Editing a minibinder against a TerB family protein

The target is a TerB family tellurite resistance protein from a Bacteroidota bacterium, and the sequence used here may be just one domain of it. The binder is a helical miniprotein of 68 residues. All structures and binding effects here are computational predictions, with no experimental measurements behind them.

Target sequence: MKDLIQHTGFKPSLAQISSKQAEIGRLLRKIKIKLSDSQFKALDMLLSVWLNFTPANGHLTDEAHYLQVYRLHTSKVQKAIFNLRPSITLSLDIAQANALIEALRDYKLFPSSYELMTINHIIQEIDKQTV

Starting binder: DEFERIFEELAEELREHRPALAELFARQAREIKESGSPNARRRFRRLLAFFRRVLKYVIEQEEAEEAQ

Backbone model:
Amino acid sequence: MKDLIQHTGFKPSLAQISSKQAEIGRLLRKIKIKLSDSQFKALDMLLSVWLNFTPANGHLTDEAHYLQVYRLHTSKVQKAIFNLRPSITLSLDIAQANALIEALRDYKLFPSSYELMTINHIIQEIDKQTV
Amino acid sequence: DEFERIFEELAEELREHRPALAELFARQAREIKESGSPNARRRFRRLLAFFRRVLKYVIEQEEAEEAQ
């Protein structure tokens, strides 16, 4: 009810308001991914390599996506590396989760089996929480 | 020159573990050299520092897997 309804001839139904509130709730939820310290180090390295080689590789990703991954890496991953614990929860909003999974799905050049398992774990957790 | 020789030694070590990644580093180093940029030496130093961090991670990962 705090959302003002304009008098310019449009009055959404209760169903339309309820559907919009449910959509906003989905956009605001946090996706939480539990990682070990070694998985977090792997994630840090995967994103560092991705960020270094994406523009120079000739496989141009759009600049908005690159900046989203850059900000995610800086704010959520590199910041946590300075206070690494045996178990770390990575807390992402929907936009951050989408940016991360897109970068990880394209990352097929250098994974070890451990890095691949870390990638698959993150993708599975995001998929489960964004159904 | 000296940065190129040091880079090639590190690239050979990485190539034994991650040949595709080593080729990406070598390609980027070659692009910096061929750019003719006045910033090429700084870009080489930054690439070399990043390369050392990647190589350290790869060696540590391989040692952890061998311990299993």

The site has two parts. One is a helical face of the target running from S38 to F53, where greasy residues such as M45, V49 and F53 mix with polar ones such as K41, D44, S48 and N52. The other is a loop from L109 to S112, leading into Y114 and E115. The binder meets them with its second and third helices and a loop residue, R18. Each candidate makes one edit to the best design so far.

The binder with D to S at position 1 is predicted to match the starting design. Neither side chain holds a contact with the target from this end of the chain, so the lost negative charge seems to matter little. D1 stays.

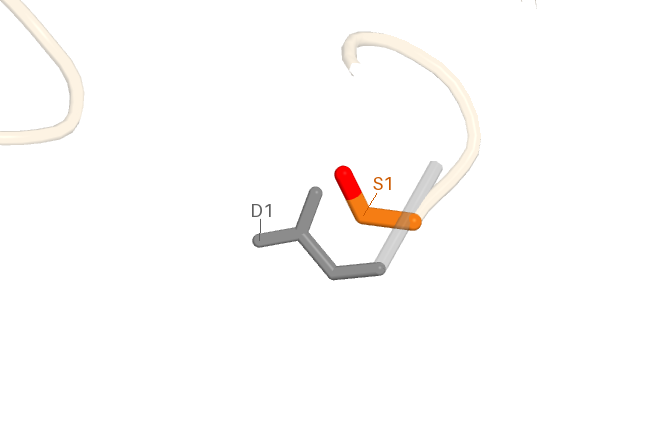
D to S at position 1, with the old side chain in gray and the new in orange; target residues, blue in these close-ups, are too distant to appear. Here and below, any dashes link polar atoms that lie close in one sampled model; the text goes by what most predictions agree on, which may be fewer bonds.

With L to W at position 24, predicted binding weakens sharply. L24, on the binder's second helix, rests against the target's F53 and L109, whereas the tryptophan version cannot be placed on the target with confidence. The large, rigid indole may not fit where leucine does.

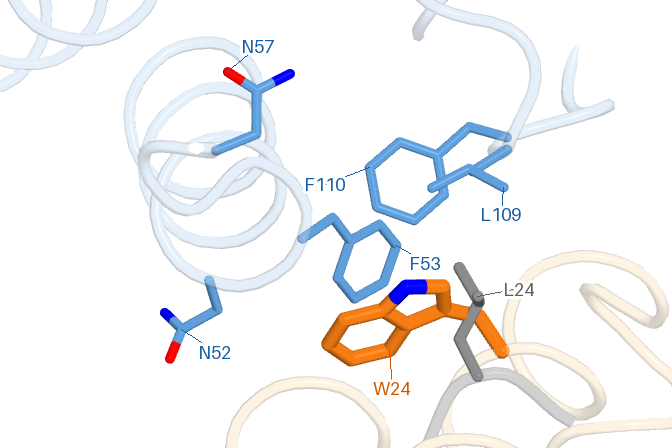
L to W at position 24, with the target's N52, F53, N57, L109 and F110.

The effect of R to I at position 18 on predicted binding is strongly detrimental. The binder's R18 forms a salt bridge with the target's E115, and the edited binder has no reliable docking position. Isoleucine has neither the charge nor the reach of arginine, which suggests that this pairing helps anchor the loop.

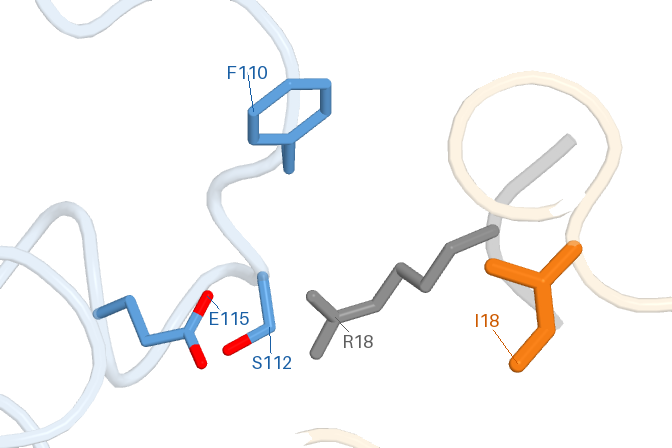
R to I at position 18, overlaid on the earlier design's pose, with the target's F110, S112 and E115.

The binder with F to W at position 25 is predicted to fall far short of the best design so far. F25, on the second helix, packs against the target's F53, but tryptophan only grazes it. The binder's L21 picks up contact with F53, apparently without making up for the lost pairing of phenyl rings.

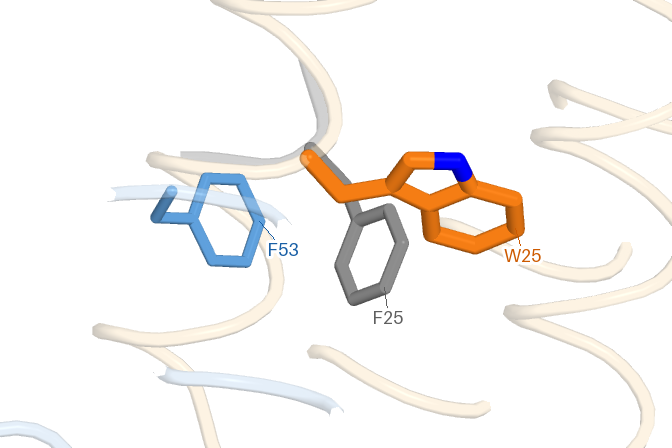
F to W at position 25, with the target's F53.

With F to Y at position 50, modelled binding is much weaker. F50, on the third helix, lies against the target's S48, V49 and N52. Tyrosine adds only a hydroxyl, yet the complex no longer has a trustworthy arrangement. There may be no room for a longer side chain with a polar tip.

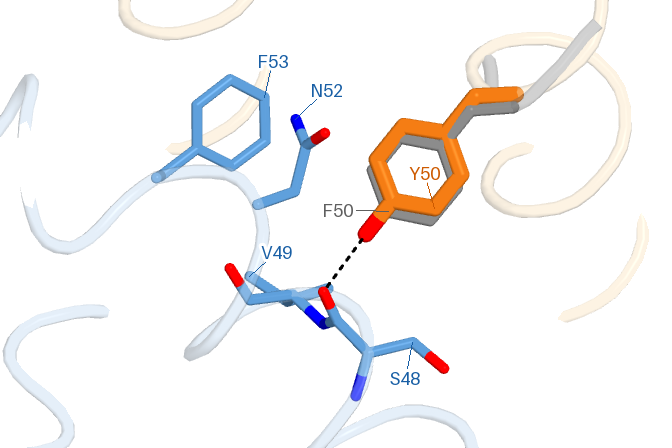
F to Y at position 50, with the target's S48, V49, N52 and F53.

The predicted effect of F to Y at position 25 is strongly unfavorable. Tyrosine keeps no lasting contact with the target, so the packing on F53 goes, as does the hydrogen bond from the binder's Q28 to the target's N52. Taken with the tryptophan result, this suggests a spot that suits a plain phenyl ring and resists anything larger or more polar.

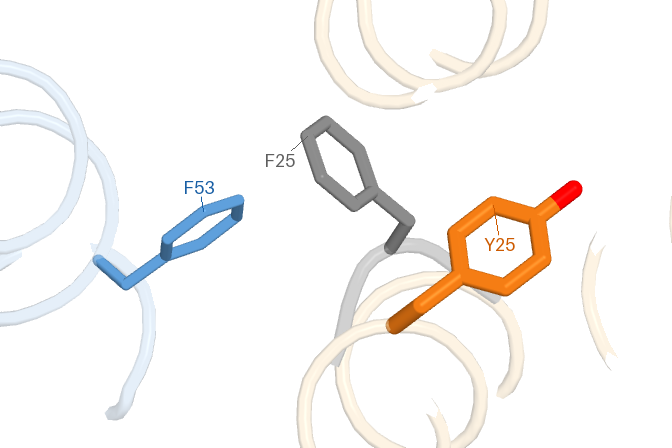
F to Y at position 25, with the target's F53.

The binder with E to L at position 65 is predicted to underperform the best design so far. E65, near the end of the third helix, brushes the target's S112, S113 and Y114, and leucine loses even that. Such light contacts explain little, though a polar side chain may suit this edge better than a greasy one.

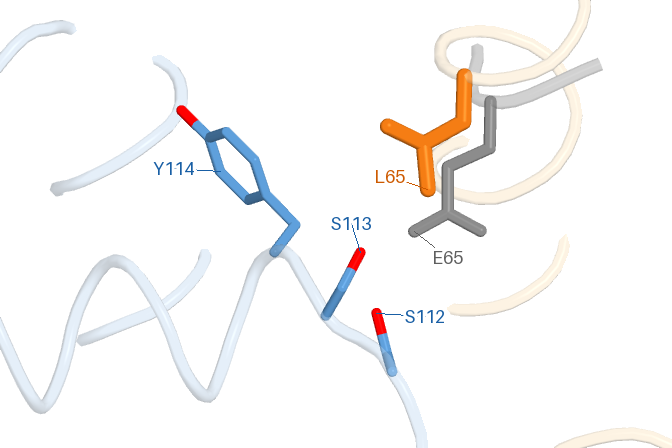
E to L at position 65, with the target's S112, S113 and Y114.

With L to F at position 21, predicted binding drops steeply. L21, on the second helix, packs against the target's F110, while phenylalanine reaches M45, L46, V49, Y107 and E115 instead. The binder's R18 gains packing on E115, and its L47 and F50 on F53, but Q28 loses its hydrogen bond to N52. The ring seems to push the interface into a less favorable fit despite the added contacts.

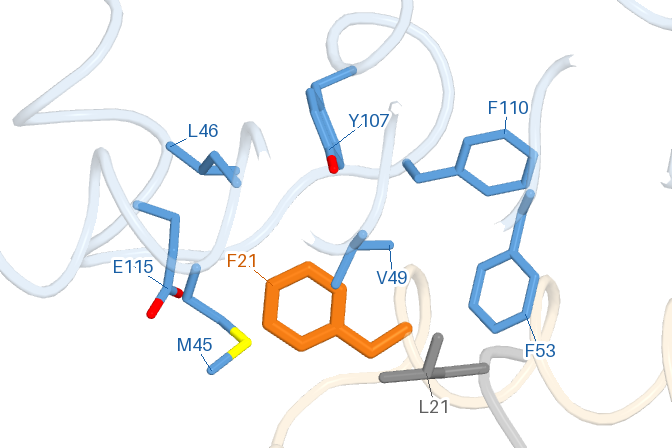
L to F at position 21, with the target's M45, L46, V49, F53, Y107, F110 and E115.

The effect of E to R at position 2 on predicted binding is favorable. Neither residue keeps a contact with the target from this spot on the first helix, so the contacts do not explain the gain. Making this acid-rich binder less negative might help, although removing the charge at position 1 did not. R2 is carried forward.

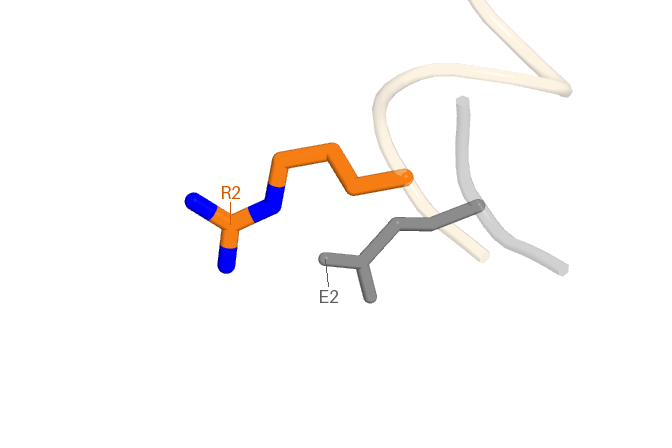
E to R at position 2, with no target residue near enough to draw.

The binder with Q to R at position 61 is predicted to outbind the best design so far. Both side chains pack against the target's Y114 from the third helix, and the binder's R18 now adds a hydrogen bond to the target's S112. Arginine's flexible chain and flat, charged tip may sit well against a tyrosine ring, close to the acidic E115. R61 joins R2.

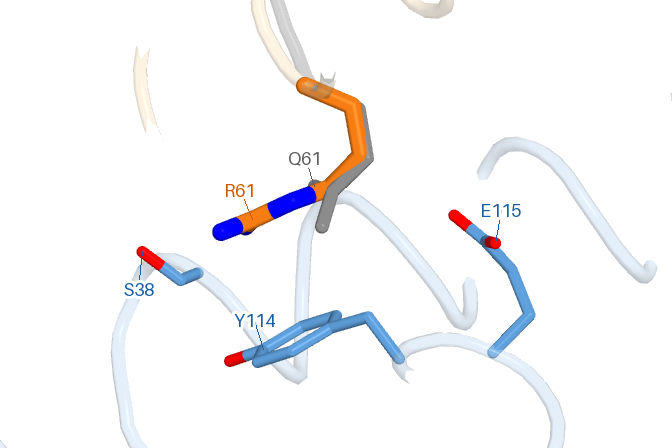
Q to R at position 61, with the target's S38, Y114 and E115.

With Y to F at position 57, predicted binding weakens. Y57, on the third helix, touches the target's K41, A42, M45, F110 and E115, and hydrogen bonds to E115. Phenylalanine keeps only K41, A42 and M45. The hydroxyl thus appears to link the two parts of the site, and Y57 stays.

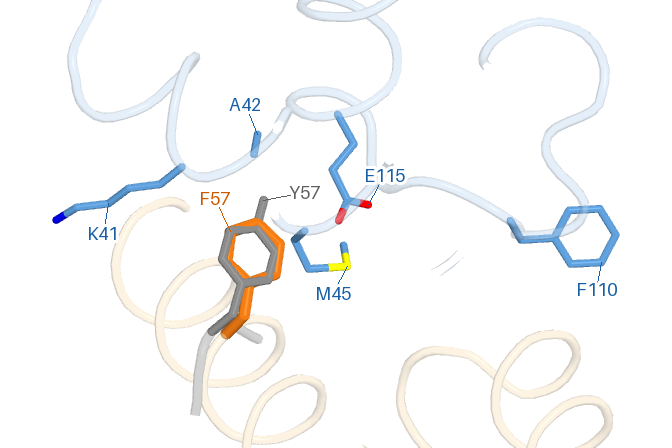
Y to F at position 57, with the target's K41, A42, M45, F110 and E115.

The effect of L to F at position 21, now alongside R2 and R61, is predicted to be strongly detrimental. This time the ring keeps leucine's contact with the target's F110 and adds M45 and V49, but the binder's Q28 loses its hydrogen bonds to N52, including one to the backbone. Seeing this link break in both backgrounds suggests that extra bulk here shifts the second helix.

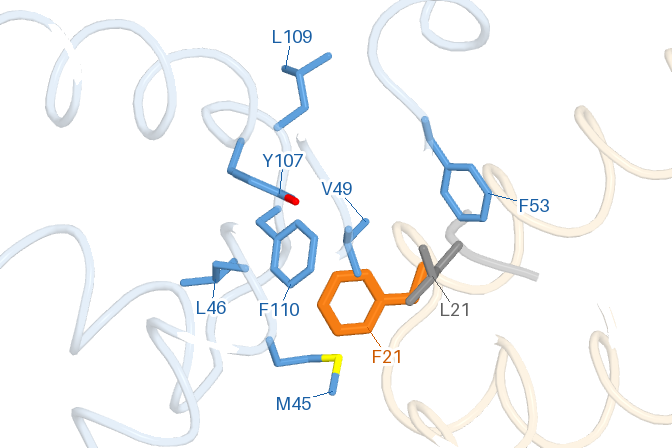
L to F at position 21, with the target's M45, L46, V49, F53, Y107, L109 and F110.

The binder with F to L at position 50 is predicted to outbind the best design so far. Leucine keeps the target's S48 and N52 but gives up V49. The binder's Q28 loses its bond to the backbone of N52, while its E60 gains a salt bridge with the target's K41. A smaller side chain may let the third helix settle more comfortably, which also fits the poor showing of tyrosine. L50 is carried forward.

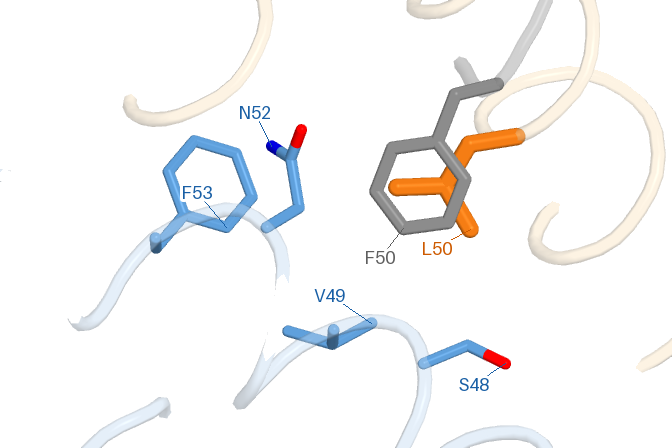
F to L at position 50, with the target's S48, V49, N52 and F53.

With R to W at position 61, modelled binding weakens greatly. Tryptophan still packs against the target's Y114, but the salt bridge between the binder's E60 and the target's K41 disappears. Glutamine, arginine and tryptophan all touch Y114, so flexibility and charge probably matter more than that contact alone.

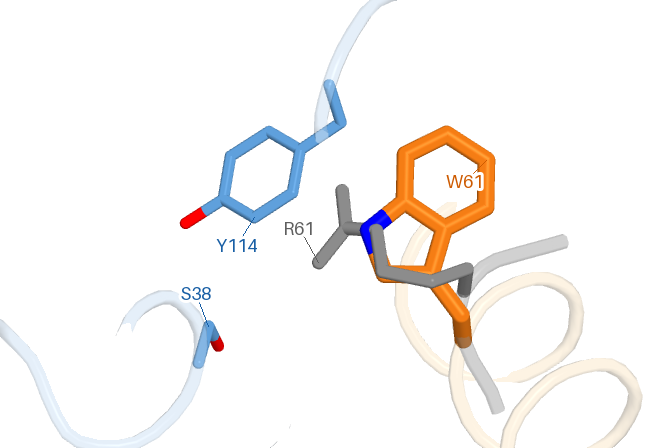
R to W at position 61, with the target's S38 and Y114.

The effect of Q to P at position 28 on predicted binding is severely detrimental. Proline still touches the target's F53, and the binder's L24 gains contact with L109, but glutamine's hydrogen bond to N52 is gone. Proline also lacks the backbone NH that a helix relies on, so distortion of the second helix may share the blame.

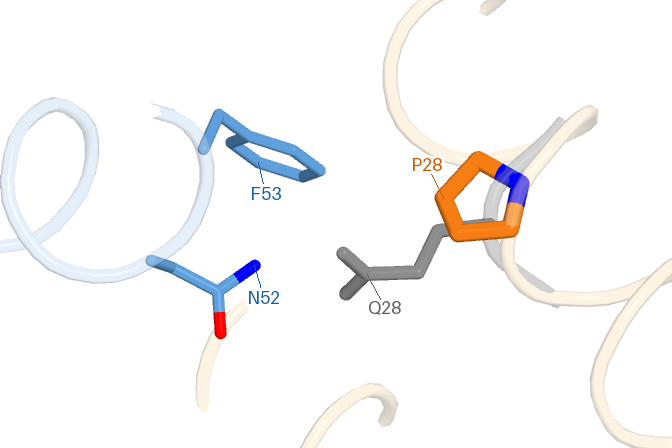
Q to P at position 28, with the target's N52 and F53.

The binder with R to H at position 53 is predicted to roughly match the best design so far. From the third helix, R53 forms a salt bridge with the target's D44 and a hydrogen bond to S48. Histidine makes only a hydrogen bond to D44, which appears to be enough. With no gain, R53 stays.

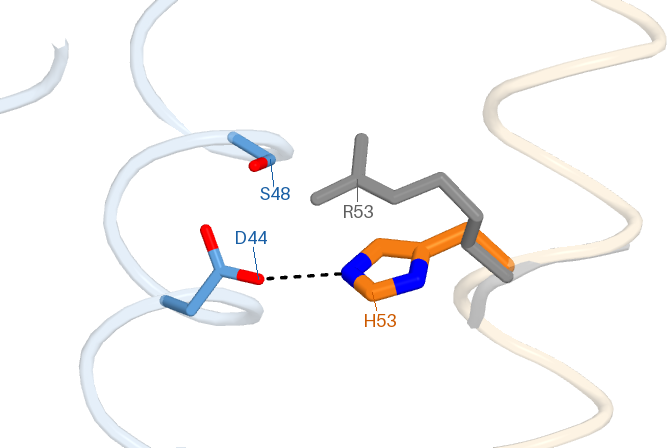
R to H at position 53, with the target's D44 and S48.

With L to G at position 21, predicted binding weakens. In this background L21 only skims the target's V49, L109 and F110, and glycine skims F110 alone. The binder also loses L24's packing on F110 and E60's salt bridge with K41. Leucine may act as a spacer that positions its neighbors, with phenylalanine too large and glycine too small or too flexible.

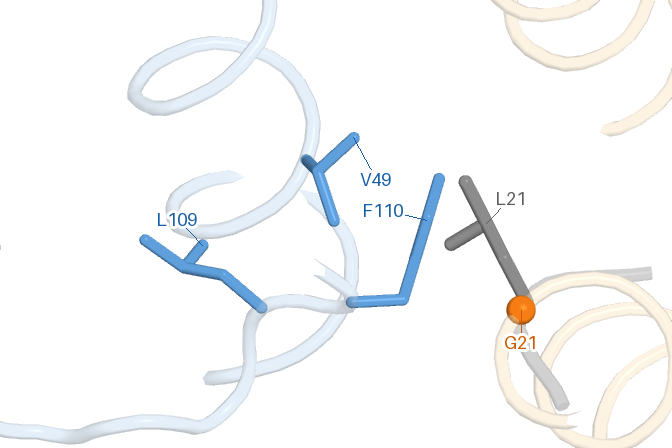
L to G at position 21, with the target's V49, L109 and F110.

The best design overall carries E to R at position 2, Q to R at position 61 and F to L at position 50. It is predicted to bind far better than the starting design, with a confidently modelled interface.

Final binder: DRFERIFEELAEELREHRPALAELFARQAREIKESGSPNARRRFRRLLALFRRVLKYVIEREEAEEAQ

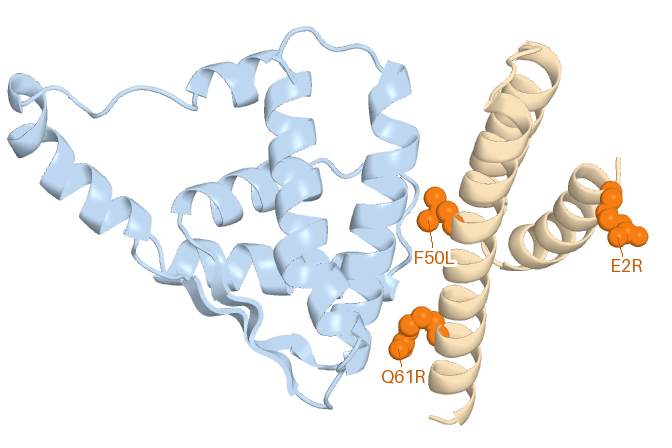
The final complex, with the target in pale blue, the binder in pale orange and the side chains that differ from the start as orange spheres.

The predictions favor closely fitted nonpolar side chains on the binder's second helix: F25 against the target's F53, L24 against F53 and F110, and a medium-sized L21 beside them. On the third helix, they favor a compact leucine at position 50 against the target's S48 and N52. The binder's A20 and V54, never edited, also pack against F110 and M45, respectively.

Around that packing, the predictions favor specific polar partners. The binder's R18 and the hydroxyl of Y57 hold the target's E115, Q28 bonds to N52, E60 pairs with K41, and R61 lies against Y114. Arginine or histidine at position 53 can serve the target's D44, and arginine is preferred to glutamate at position 2 for no visible reason at the interface. They disfavor larger rings at binder positions 21, 24, 25, 50 and 61, glycine at 21, proline at 28, and nonpolar replacements at 18, 57 and 65.